# Minibinder design review: Opitutaceae organic solvent tolerance-like protein

The target was an organic solvent tolerance-like N-terminal domain-containing protein from Opitutaceae.

Target sequence (possibly a single domain): MKFLLRLLPFLCALGLGAAEPASTRTPVSNFKLPTFTNEGHRSMLLQGTEALVGPDRVELTGMNLSIFTGDRRNLVETIILSPVAVADLETDVISGKDTVRFIRDDLEITGSDWRYDHRQKKVSIARQSRVVFQAQMPDLLK

Starting binder: MSDDKKRKIIVKFRFPDGFEVELEAKNGEDADVIFLDGDKRLRLRPNQPAGTVEKFTYKSSDGSIVVTIEASYKNEDD

Predicted structure:
Amino acid sequence: MKFLLRLLPFLCALGLGAAEPASTRTPVSNFKLPTFTNEGHRSMLLQGTEALVGPDRVELTGMNLSIFTGDRRNLVETIILSPVAVADLETDVISGKDTVRFIRDDLEITGSDWRYDHRQKKVSIARQSRVVFQAQMPDLLK
Amino acid sequence: MSDDKKRKIIVKFRFPDGFEVELEAKNGEDADVIFLDGDKRLRLRPNQPAGTVEKFTYKSSDGSIVVTIEASYKNEDD
């Protein structure tokens, strides 16, 4: 991934109206970035309806981050949704200042000013947070 | 502890699979934790002295949810 994306800045021709081009970013529609465990099972799928892809980061609109079980089931375990996000490809940190919706089978979290650290499996929400635990009660779920 | 500073609460949730959630609520901001299995609610308010730490485990009635919850009360500038 990063190797191919770093080749794209070479195509940003010199003389496109600026003495020094800003960071080179490539627009992509329907962006998808899958990752896998060492055993070959799905780990994450980072999606955006629109993306600006740079060498070390991706700026996303309409973000959908799916986190998988990481085993043979290859099932979605957690979904994180936000209208605007930035993924740091060097640290595996995804963050945003706008709203976020975090969904697991047993809980939903909403709020704003958020950060997800995939290496630590940690979500941080700094503003307007609301957590709803939807317990699987025998009377309600069975 | 409550000198002329505004307070905040930081709440950490730790799940058995190692997943963690950290929430922050400042004085004057709304933040809620709701447990639907008993119509229980925990409102995240910085209503304890700075330095206070509360820790408990929530277990749902069917055992499907087990989470350790730690609330830390701090001054906003900390």

All structures here were modelled, and all binding outcomes were predicted from them rather than measured.

## The turn between binder strands 1 and 2

The first variant carried G18R, at a strand 2 glycine that only grazed target Q120 and K121. It scored level with the starting design, which remained the template. The arginine merely brushed target K121, which suggests that this side chain had little to engage.

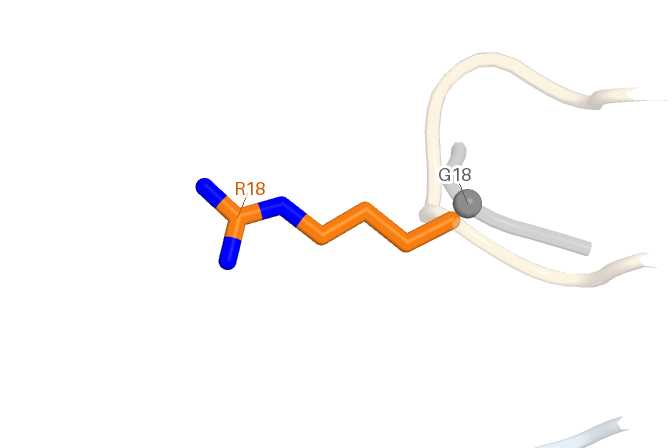
Binder G18R, with the old side chain in gray and the new in orange; target residues, blue in other close-ups, are too distant to appear. Dashes in these pictures mark polar contacts in a single prediction; the text goes by what most predictions agree on, which may be fewer bonds.

The next variant combined F15E, F19L, G38F and V67A. Binder F15 had rested on target L107, and F19 on target F102, R104, Y116, K121 and V123; G38 had no stable contact, and V67 skimmed target F133. The modelled interaction became much weaker. Binder E15 formed a salt bridge with target R104 but lay near the like-charged D106, while L19 reached fewer partners. Putting a carboxylate in a hydrophobic site was a plausible cause, although no mutation was isolated.

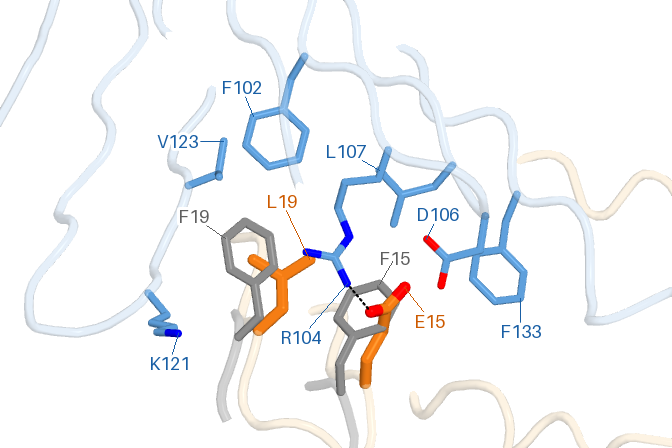
Binder F19L and F15E among target F102, R104, D106, L107 and K121.

D17N altered a loop aspartate that paired with target R104 but sat close to the acidic target E77. This variant scored below the template. The asparagine hydrogen-bonded to E77 and gave up the salt bridge, so attraction to R104 probably mattered more than relief from repulsion.

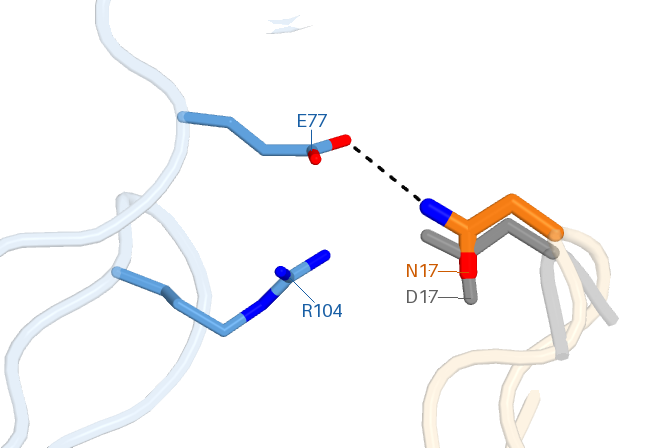
Binder D17N beside target E77 and R104.

## The strands pairing with the target sheet

V21I lengthened a strand 2 side chain that lay against target I109. It was predicted to stabilize the complex, and this variant became the template. The isoleucine touched target L107 as well as I109, and binder D32 came to rest against target R130. The extra carbon likely filled spare hydrophobic space while preserving the β-branching that suits a strand.

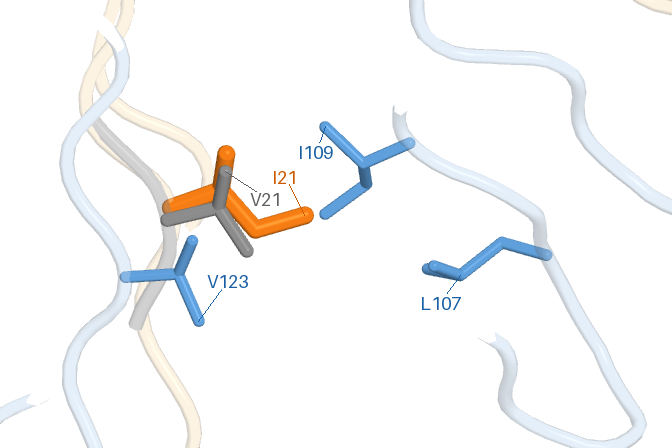
Binder V21I with target L107, I109 and V123.

G18E, E20N, A31G and I34L were tried together. Binder G18 and A31 had made only glancing contacts. E20 had backbone hydrogen bonds to target K121 and V123 and leaned on K122; I34 had such bonds to target V131 and F133 and covered R130 and V132. The variant was far inferior by the score. The binder shifted position, N20 left target K122, and L34 lost target V132 and the bond to F133, although G31 gained a backbone bond to target S129. Disturbed strand pairing may have been responsible, but the blame could not be assigned to one mutation.

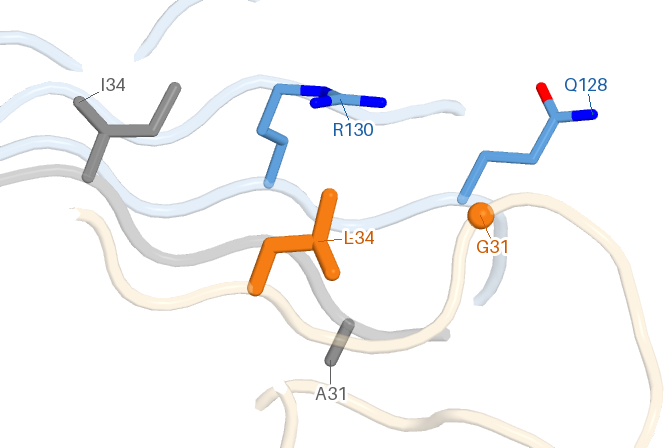
Binder I34L and A31G near target Q128 and R130, with the old binder superimposed on the new pose.

I34T changed only that isoleucine, which in the template still covered target R130 and V132. The result was expected to be a weaker binder. Threonine kept the backbone bonds but lost both side-chain partners, suggesting that nonpolar bulk here added something beyond strand pairing.

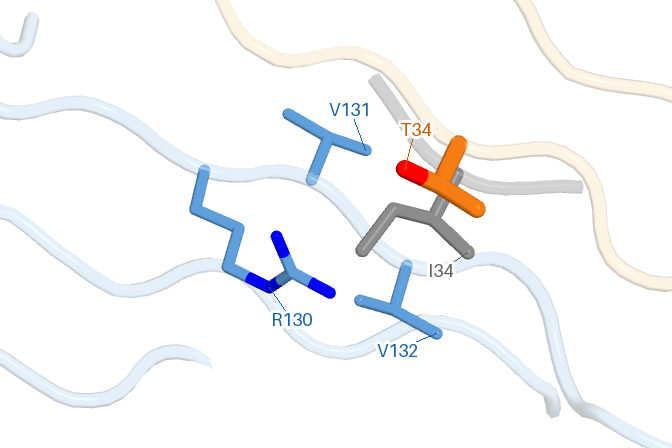
Binder I34T alongside target R130, V131 and V132.

F15L and V33I came as a pair. Both original residues had touched target F133, and F15 also met target L107. The modelled interaction grew stronger, and both mutations entered the template. Binder L15 now sat on target R104 and L107, I33 spanned target V131 and F133, and I21 traded target L107 for F102. The hydrophobic surfaces may have fitted together better, though neither mutation was tested alone.

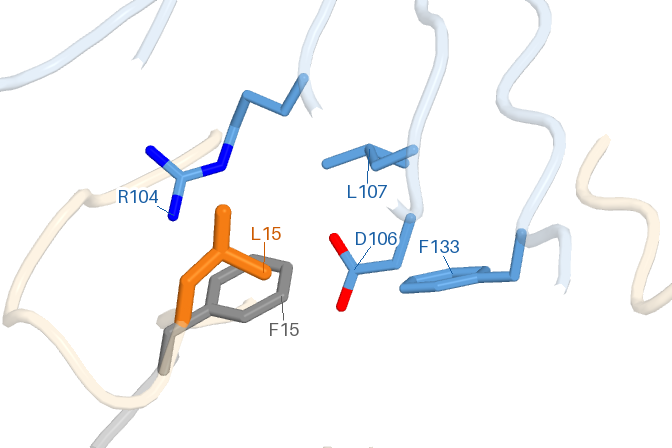
Binder F15L amid target R104, D106, L107 and F133.

L23V shortened a strand 2 residue in contact with target I125 and S129. It was predicted to destabilize the complex. Valine retained only S129, and binder I21 lost target F102, so the shorter side chain probably left the packing looser.

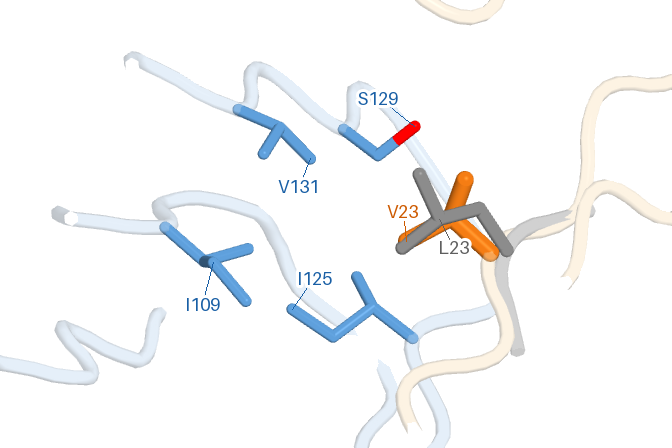
Binder L23V with target I109, I125, S129 and V131.

Another variant joined D4L to F19L. Binder D4 had no lasting target contact, whereas F19 lay among target I67, F102, Y116, K121 and V123. The score was essentially unchanged, and the template was kept. Binder L4 stayed out of the interface, and L19 met target F102, R104 and K121. Leucine appeared to be an adequate substitute for the aromatic ring.

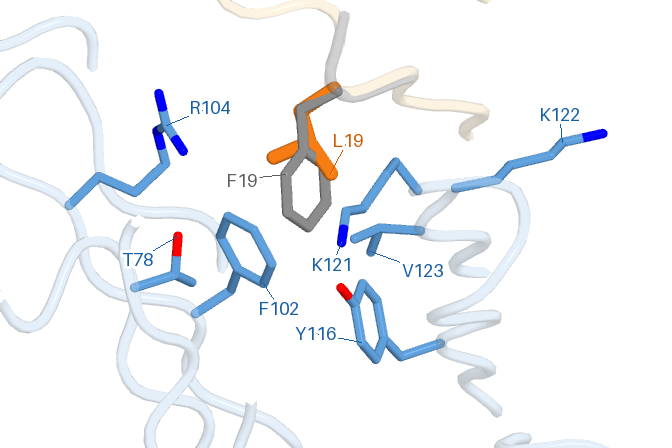
Binder F19L facing target F102, R104, Y116, K121 and V123.

D32N removed the charge from a strand 3 residue that formed a salt bridge with target R130 and backbone bonds with target S129 and V131. The variant scored far below the template. Despite its similar size, asparagine kept only faint contact with those residues. The salt bridge may have held this stretch of backbone close enough to pair.

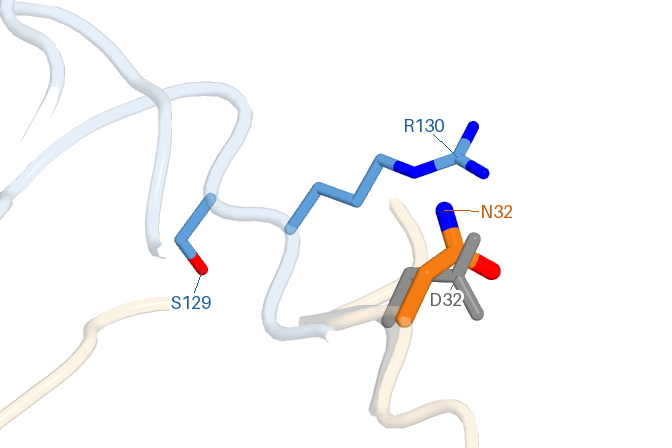
Binder D32N next to target S129 and R130.

## Binder loops and the hydrophobic face

I65L reshaped a loop side chain that rested on target D106 and F133. The modelled interaction held about steady, and the mutation was not adopted. Leucine kept F133 but left D106, suggesting some tolerance for side-chain shape here.

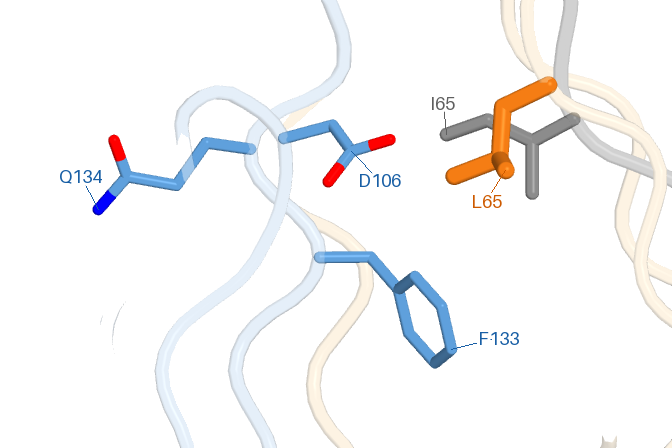
Binder I65L near target D106, F133 and Q134.

F19L and L23V were then combined with A31I and G38R. In the template, F19 occupied the patch around target F102, L23 touched target I125 and S129, A31 grazed S129, and G38 had no consistent partner. This variant was superior by the score and became the template. Binder L19 again met target F102, R104 and K121, and V23 kept only S129; I31 still just grazed S129, and R38 found no steady partner. These contacts did not explain the gain. Since L23V alone had scored below its template, its effect probably depended on the accompanying mutations.

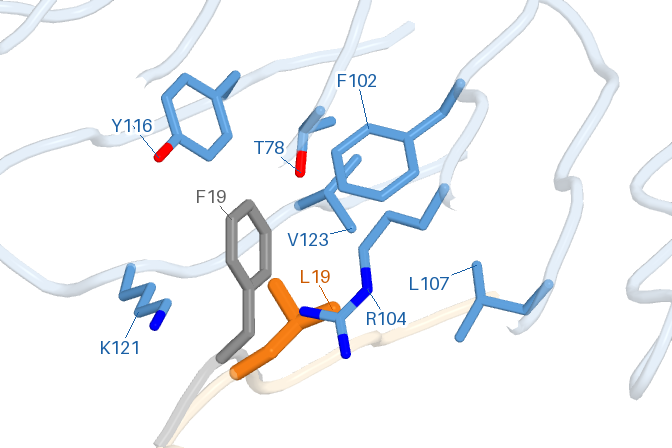
Binder F19L among target F102, R104, L107, Y116 and K121.

I65P replaced the loop isoleucine, which now leaned on target D106 alone. The variant was expected to bind more weakly. Proline made no stable target contact, and binder Y58 lost target F133. Because leucine had given up D106 without a clear penalty, proline's backbone constraint and the wider loss of packing were likelier causes.

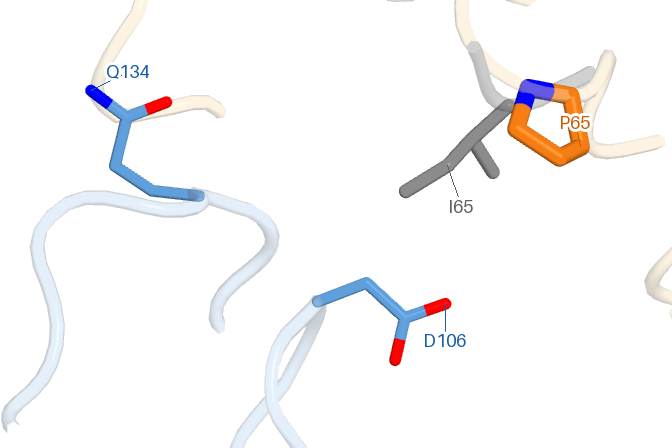
Binder I65P beside target D106 and Q134.

## Side chains around target K122

E20F put an aromatic ring in place of a glutamate that lay along target K122 and formed backbone bonds with target K121 and V123. It scored on a par with the template and was not carried forward. Phenylalanine preserved those contacts, implying that the charge was dispensable.

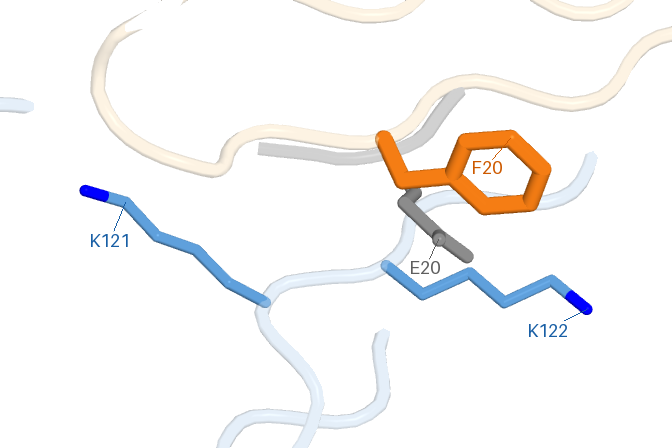
Binder E20F with target K121 and K122.

E22D shortened a glutamate that had a salt bridge to target K122 and backbone bonds to target V123 and I125. The predicted stability hardly moved, so the template stood. Aspartate kept these interactions and also touched target S124; the shorter acid apparently reached far enough.

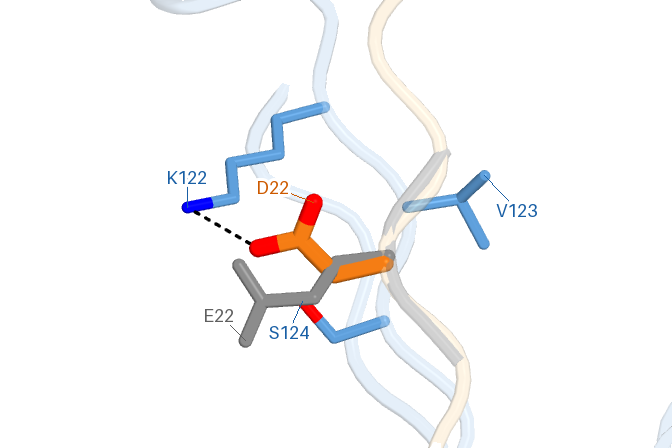
Binder E22D opposite target K122, V123 and S124.

E20M returned to the other binder glutamate resting on target K122. Expected binding was about the same, and glutamate was retained. Methionine kept both the packing and the backbone bonds, consistent with a position that contributed mainly through its main chain.

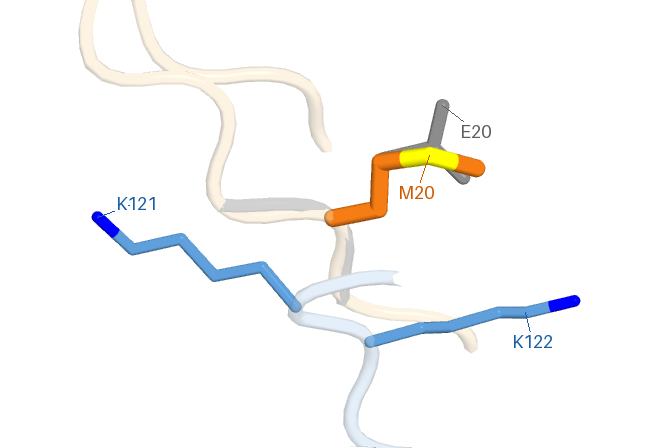
Binder E20M alongside target K121 and K122.

## What the target wants from a binder

The best design overall carried F15L, F19L, V21I, L23V, A31I, V33I and G38R. It scored far above the starting binder, and its interface was predicted with confidence.

Final binder: MSDDKKRKIIVKFRLPDGLEIEVEAKNGEDIDIIFLDRDKRLRLRPNQPAGTVEKFTYKSSDGSIVVTIEASYKNEDD

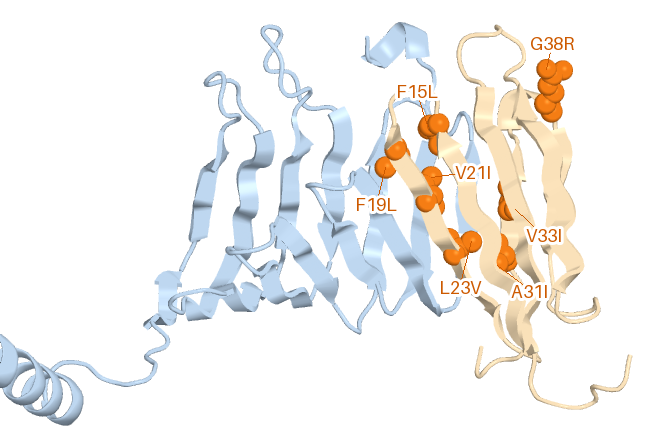
The whole final complex, with the target in pale blue, the binder in pale orange and side chains that differ from the start as orange spheres.

The predictions favored a binder that paired with two target strands: binder positions 20, 22 and 24 with target K121, V123 and I125, and positions 32, 34 and 36 with target S129, V131 and F133. They also favored acids facing target arginines, above all binder D32 at R130, and also D17 at R104. Either acid served at position 22, while position 20 accepted glutamate, phenylalanine or methionine.

For packing, the models favored aliphatic binder residues: L15 on target L107, I21 on I109 and V123, I33 on F133, and I34 across R130 and V132. Position 19 accommodated leucine or phenylalanine, and position 65 isoleucine or leucine.

The predictions argued against neutralizing binder D17 or D32, placing threonine at 34, or placing proline at 65. Valine at 23 was favored only as part of a combination. Glutamate at 15, glycine at 31 and leucine at 34 remained suspect, each having appeared only in a multiple mutant that scored far below its template.